The target is a response regulator receiver protein from Spirosoma.

Target sequence: MRQATNPLIYVVDDDPYHLELVNYIFRRYHAHCKLRCFNDGTDMLFHLTHQLDRQLPNLILLDWNMPVMAGNHVLELLRMDSQWQSIPVVVLSNSEVDKDRARSYHLGGRAFIAKAETLQELIDTIALILELWLA

Starting nanobody (VHH), numbered sequentially along the chain: DVQLVESGGGLVQPGGSLRLSCAASGDISGVISMGWYRQAPGKQRELVATITSGGSKEYADSVKGRFTISRDNAKNTVYLQMNSLRPEDTAVYYCNAIIKLTRYLDVNYWGQGTLVTVSS

Structure prediction before any mutation:
């Protein structure tokens, strides 16, 4: 995917602390990116369905373990649409269980992040992800 | 930098055989698993077979007994032997590799795909 002038990034995570950390990282280190945060997958899907941003996101960071709509269900719904299935999805999980990793990839996930990391490691990981898909 | 190059696709009669190859190159020291997926027209991409770096293999039910995945570690190449091919096996076959890039990040890399057509 060719880099956009102001890449649009969606983040879906039910933990407000994690959303705040990701917001901080983008504002501090990736201010050229437009970040939109959702605390559940249904709100994100509403944005996509109604095209509220007038463009598709260039990348979705998706928390796997969410109580209302789990990450696997979000991936299943994204792959049902021919335009949405092309959006790279990077899955975040507290669990390093091999089944979660494999399932995310079977459903079309492009990368997997283990969330048990320091702030600096999250900063570095996000930078690498952006280099891989938005550079 | 990682590249996956598939080869071996083509046109074959029902009941025939094909062997697909996928050569991995670049920074591939962190490979966890490699595999084959396929996408038929109008359908979602589906798993066909995977092989882990430790040699464990998994197959989709629709191909068990007909397809065999194998790996040549020296060449960083994975193969898919497809026997007893059926028209419903017609698809673009994609190689993938899951590679651990850091302690916390692994990435799913894809090849460009190779077309397999099973038709009389």
């Amino acid at each position: 995917m060719r880099q956009a002038t102001n890449p649009l990034i969606y983040v879906v995570d039910d933990d407000p602390y994690h959303l705040e950390l990701v917001n901080y990282i983008f504002r501090r280190y990736h201010a050229h990116c437009k970040l939109r945060c959702f605390n559940d997958g249904t709100d994100m899907l509403f944005h996509l369905t109604h095209q509220l941003d007038r463009q598709l996101p260039n990348l979705i960071l998706l928390d796997w373990n969410m109580p209302v709509m789990a990450g696997n269900h979000v991936l299943e719904l994204l792959r049902m649409d021919s335009q949405w299935q092309s959006i790279p999805v990077v899955v975040l999980s507290n669990s390093e269980v091999d089944k979660d990793r494999a399932r995310s990839y079977h459903l079309g996930g492009r990368a997997f992040i283990a969330k048990a990391e320091t702030l600096q490691e999250l900063i570095d990981t996000i930078a690498l992800i952006l280099e891989l898909w938005l550079a | 930098d990682v590249q996956l190059v598939e080869s071996g696709g083509g046109l074959v009669q029902p009941g025939g055989s094909l062997r697909l190859s996928c050569a991995a190159s670049g920074d591939i020291s962190g490979v966890i698993s490699m595999g084959w997926y396929r996408q038929a027209p109008g359908k979602q991409r589906e798993l066909v077979a995977t092989i882990t770096s430790g040699g464990s293999k998994e197959y989709a039910d629709s191909v068990k007994g007909r397809f065999t995945i194998s790996r040549d570690n020296a060449k960083n190449t994975v193969y898919l032997q497809m026997n007893s091919l059926r028209p419903e096996d017609t698809a673009v076959y994609y190689c993938n590799a899951i590679i651990k890039l850091t302690r916390y990040l692994d990435v799913n890399y894809w090849g460009q795909g190779t077309l397999v057509t099973v038709s009389s």

All complexes described here are computer models, and all binding outcomes are predictions rather than measurements.

## Variant 1: D106L

Against the target, the D106L variant is predicted to perform far worse than the starting design, which remains the current lead. Binder D106, in CDR3, forms a salt bridge with target R101, packs and hydrogen-bonds with target Y105, and pairs backbones with target F112. Leucine offers neither a charge nor a side-chain hydrogen bond, which plausibly explains why the variant finds no reliable pose.

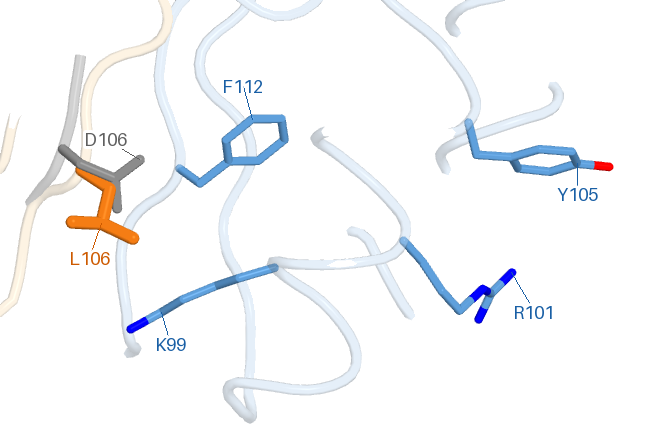
D106L near target R101, Y105 and F112, with the old side chain in gray, the new one in orange and target residues in blue. Dashes in these pictures mark polar contacts in a single prediction; the description keeps to bonds found in a majority of the models.

## Variant 2: D106I

With D106I, predicted binding worsens sharply. Isoleucine also removes the carboxylate facing target R101 and Y105, and the complex is again uncertain. Two differently shaped hydrocarbons fare alike, suggesting that the missing polar chemistry matters more than branching.

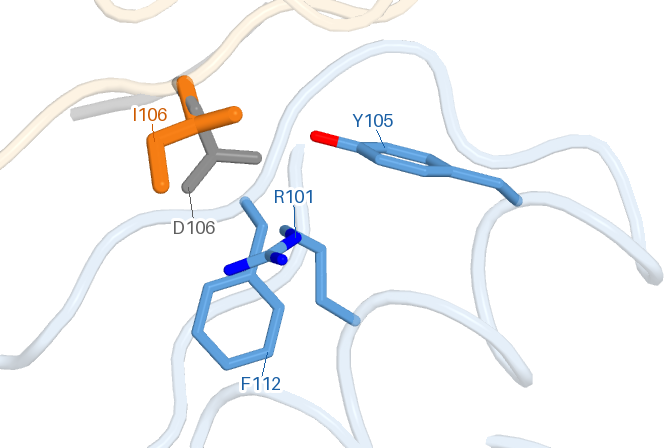
D106I with target R101, Y105 and F112.

## Variant 3: D106N

If D106N is tested, it should come out far behind the current lead. Asparagine keeps aspartate's size and can hydrogen-bond, yet no dependable pose emerges. All three replacements lack the negative charge, so the salt bridge to target R101 is probably central.

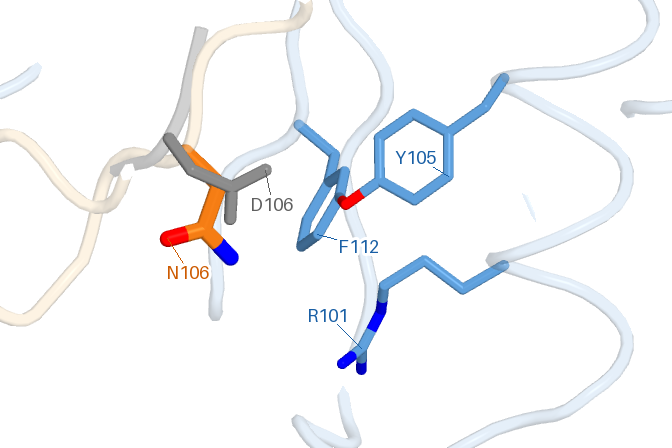
D106N with target R101, Y105 and F112.

## Variant 4: I98V/V107F

Per the model, binding after I98V/V107F moves steeply downward. In the lead's CDR3, I98 rests against target Y105, and V107 against target A111 and W133. The variant trims the first side chain, enlarges the second, and cannot be placed with confidence. Phenylalanine may crowd its site, but the two effects cannot be separated here.

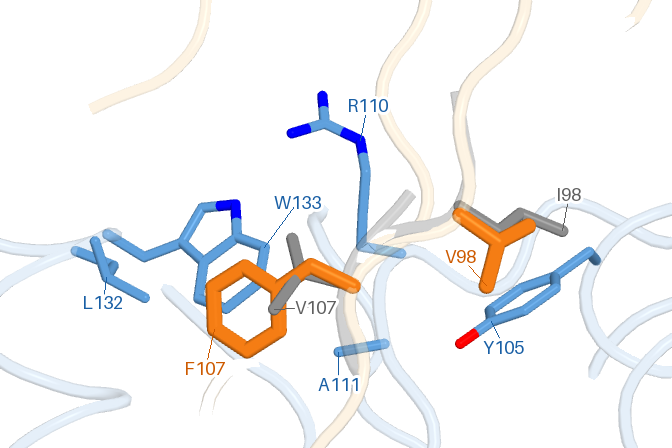
I98V/V107F with target Y105, R110, A111, L132 and W133.

## Variant 5: L105V

L105V modifies the binder's CDR3, and its predicted affinity falls a long way. Binder L105 lies against L128 and I129, a hydrophobic patch on a target helix. Valine is also nonpolar but may be too short to reach the patch, and its binding mode is unresolved.

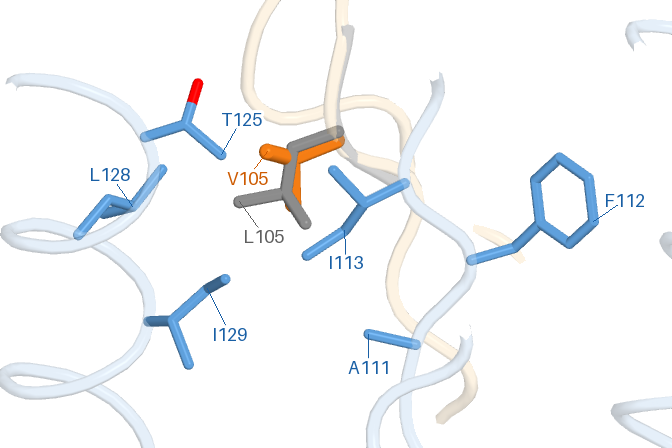
L105V with target I113, T125, L128 and I129.

## Variant 6: L105Q

The L105Q variant is expected to perform much worse than the current lead. Glutamine has the length that valine lacks, but would present a polar amide to target L128 and I129. No trustworthy pose results, and the two variants together suggest that this position needs both reach and nonpolar character.

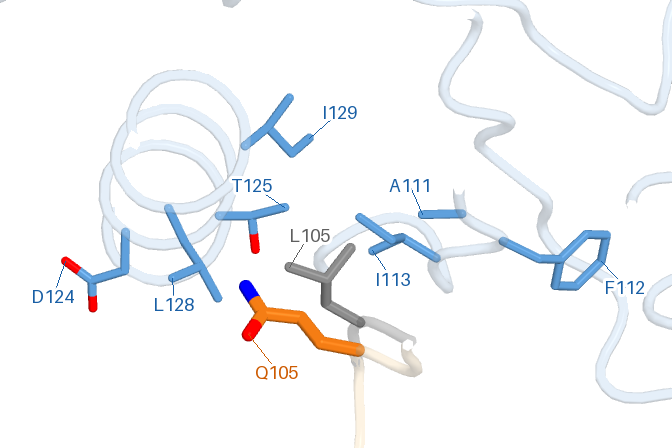
L105Q with target I113, T125, L128 and I129.

## Variant 7: Y104P/L105D

For Y104P/L105D, modeled binding worsens greatly. Binder Y104, in CDR3, pairs backbones with target A114, packs against target A116 and E121, and hydrogen-bonds to that glutamate. Proline has no backbone NH and restricts the loop, while aspartate at 105 would bring a charge to the hydrophobic patch. Either could account for the lack of a credible pose.

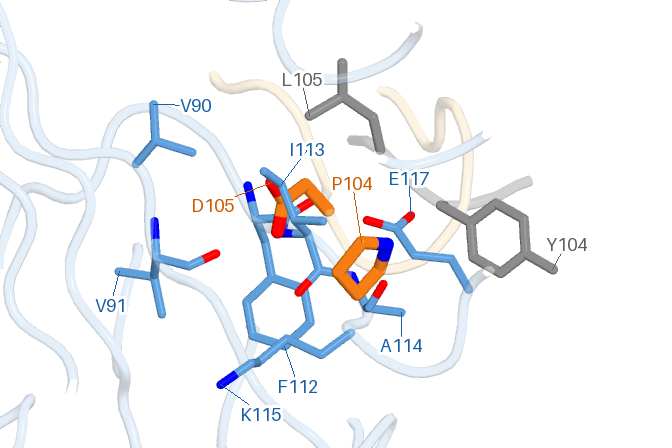
Y104P/L105D laid onto the earlier design's pose, with target F112, I113, A114, K115 and E117.

## Variant 8: N108Y

If tested, N108Y should come out behind the current lead. Binder N108, in CDR3, sits against target Y105 and R110 and shares a backbone hydrogen bond with R110. A tyrosine ring may be too bulky to preserve that close approach, although the variant's pose is too uncertain to show this.

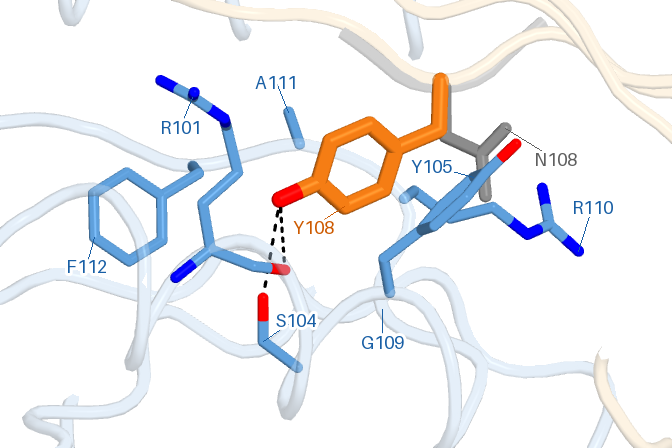
N108Y with target Y105, G109, R110 and A111.

## Variant 9: I98Y

The model has binding after I98Y moving far downward. The lead sets a compact aliphatic side chain against target Y105, a ring that binder D106 and N108 also contact. A second large ring may overcrowd this shared site, and no convincing complex is found.

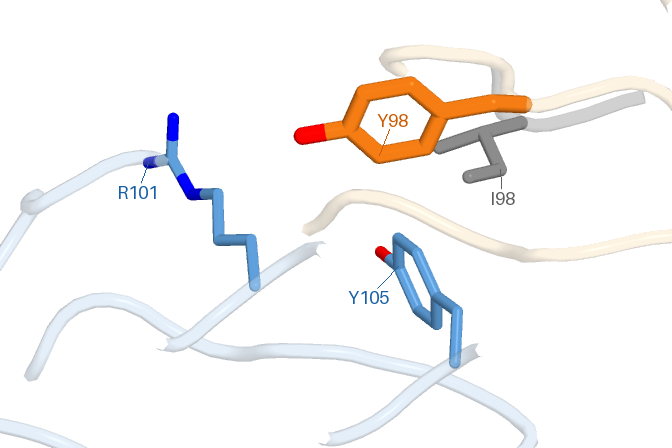
I98Y with target R101 and Y105.

## Variant 10: T102S

Through T102S the binder loses a methyl group, and its computed affinity falls sharply. Binder T102, in CDR3, only grazes target L128, yet the serine variant has no well-defined pose. So faint a contact does not explain the result. Threonine's branched side chain may help shape the loop.

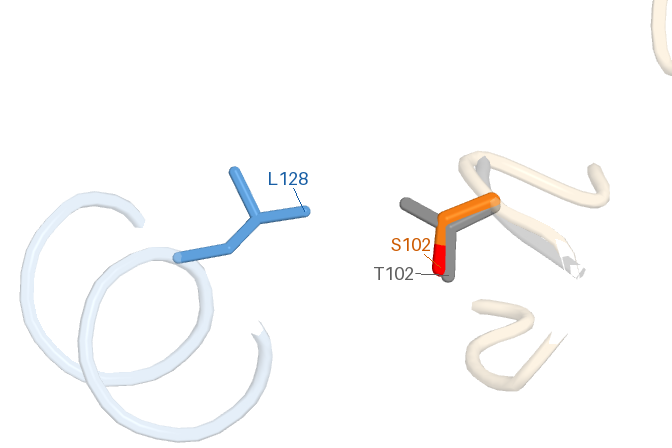
T102S with target L128.

## Variant 11: T102Y

Against the target, T102Y is predicted to perform far worse than the current lead. Tyrosine could offer target L128 more surface, but the model settles on no clear arrangement. Smaller and larger replacements both fare poorly, consistent with a role for threonine in loop shape. The starting design is still the lead.

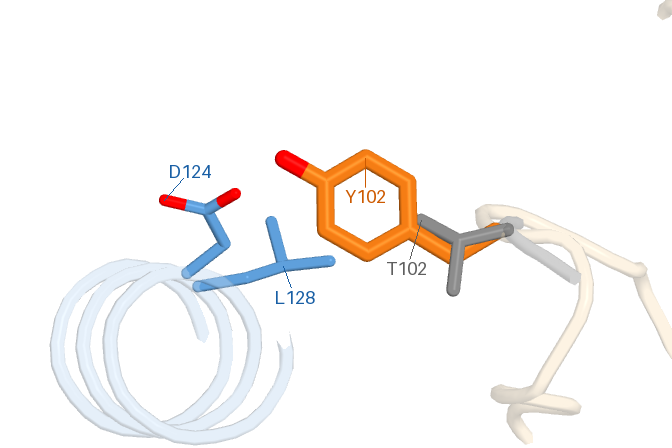
T102Y with target D124 and L128.

## Variant 12: Y109F

With Y109F, predicted binding improves. Binder Y109, at the end of CDR3, merely brushes target L132, and phenylalanine, lacking the hydroxyl, makes no persistent contact with the target. The contacts therefore leave the gain unexplained. Y109F is carried forward in the new lead.

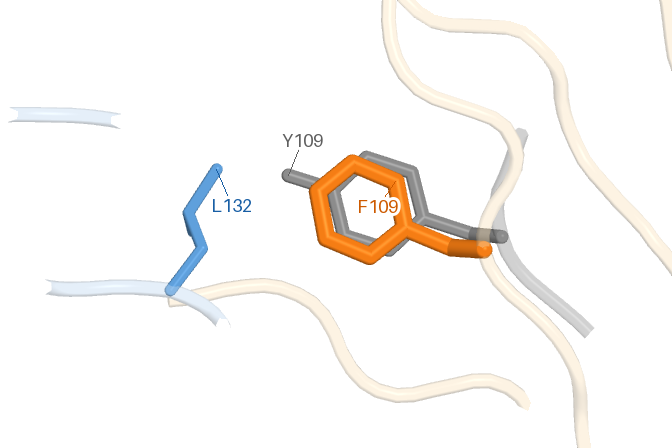
Y109F with target L132.

## Variant 13: R103N

If R103N is tested, it should trail the current lead. Neither arginine nor asparagine at this CDR3 position holds a stable contact with the target, so no specific lost interaction accounts for the drop. One possibility is a looser attraction between the positive charge and nearby target E117. The lead keeps R103.

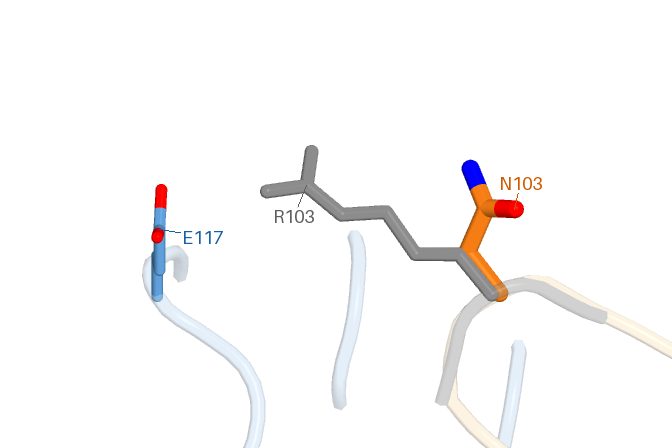
R103N with target E117.

## Variant 14: I98V/V107S

Per the model, binding after I98V/V107S moves upward. Binder V98 packs against target Y105 as isoleucine does. S107 gives up valine's contact with target A111 but keeps the one with W133. It also hydrogen-bonds to both the backbone and side chain of target R110, and through its own backbone to target Y105. Next door, binder N108 gains hydrogen bonds to target R110 and the backbone of target G109.

A site that looks hydrophobic thus has polar partners within reach of a small hydroxyl. The contrast with I98V/V107F points toward position 107, but that variant also lacks Y109F, and neither substitution is tested alone. Both join the current lead.

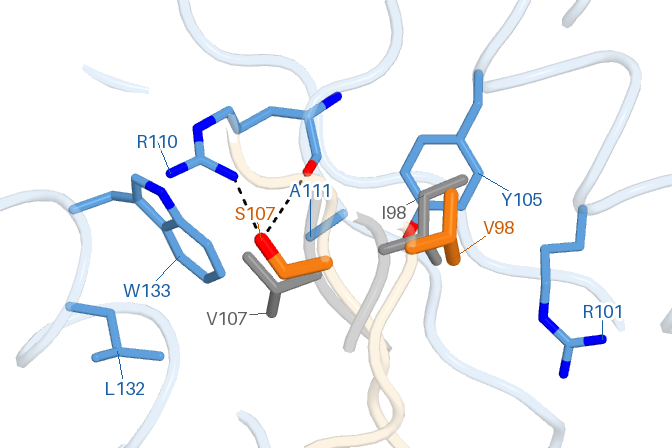
I98V/V107S with target Y105, R110, A111 and W133.

## Variant 15: Y104I

Y104I modifies the binder, and its predicted affinity for the target rises. In the current lead, Y104 packs against target K115, A116 and E121 and hydrogen-bonds to E121. Isoleucine loses that bond and the K115 contact but preserves the backbone pairing with target A114. It keeps A116 and E121 as packing partners and adds target I113, A114 and T125.

Its neighbors gain too: binder R103 now lies against target E117 and forms a salt bridge with E121, while binder L105 reaches target T125. The compact side chain probably lets the loop sit closer and frees E121 for the arginine. Y104I is carried forward.

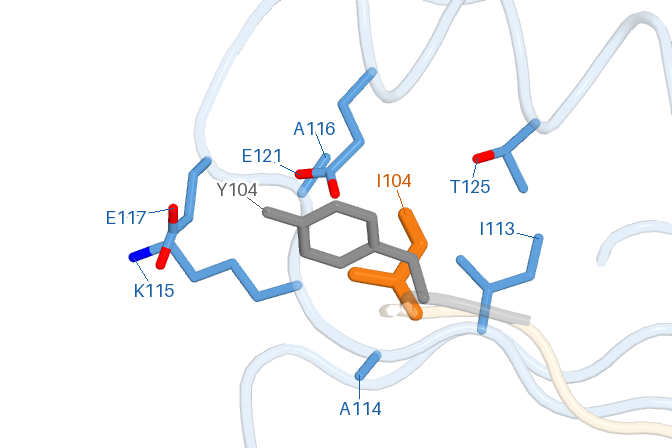
Y104I with target I113, A114, A116, E117, E121 and T125.

## The resulting design

The best design overall carries I98V/Y104I/V107S/Y109F. It is predicted to bind far better than the starting nanobody, with a confidently modeled interface.

Final sequence: DVQLVESGGGLVQPGGSLRLSCAASGDISGVISMGWYRQAPGKQRELVATITSGGSKEYADSVKGRFTISRDNAKNTVYLQMNSLRPEDTAVYYCNAVIKLTRILDSNFWGQGTLVTVSS

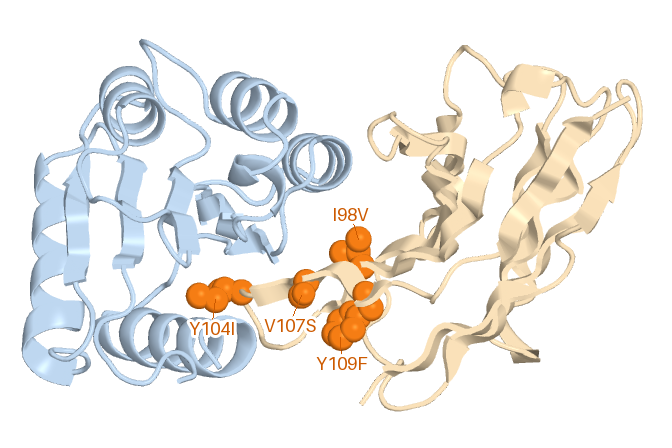
The whole final complex, with the target in pale blue, the binder in pale orange and the side chains that differ from the start as orange spheres.

## What this target wants from a binder

The predictions favor a CDR3 that runs along the target's R110 to A114 segment, pairing backbones through binder positions 104, 106 and 108. Aspartate at 106 appears to anchor it to target R101 and Y105, and even asparagine is a poor substitute.

On one side of this anchor, the models favor nonpolar packing: isoleucine at binder 104 against target I113, A116 and T125, and leucine at binder 105 against target T125, L128 and I129. Arginine at binder 103 complements these, forming salt bridges with target E117 and E121 in the final model. On the other side, they favor small polar residues, serine at 107 and asparagine at 108, hydrogen-bonding around target R110. The support for serine comes paired with valine at binder 98, which packs against target Y105.

Threonine at binder 102 and phenylalanine at 109 are preferred for reasons the contacts do not reveal. Outside CDR3, binder Y37 and L47 pack against target H106, binder Q44 and R45 hydrogen-bond to target R79, and binder I32 rests on target R101, though none of these is varied.

The predictions argue against removing the charge at binder 103 or 106, shortening 105 or making it polar, and placing aromatic rings at 98, 102 or 108. Phenylalanine at 107 and proline at 104 are also suspect, though each appears only alongside another substitution.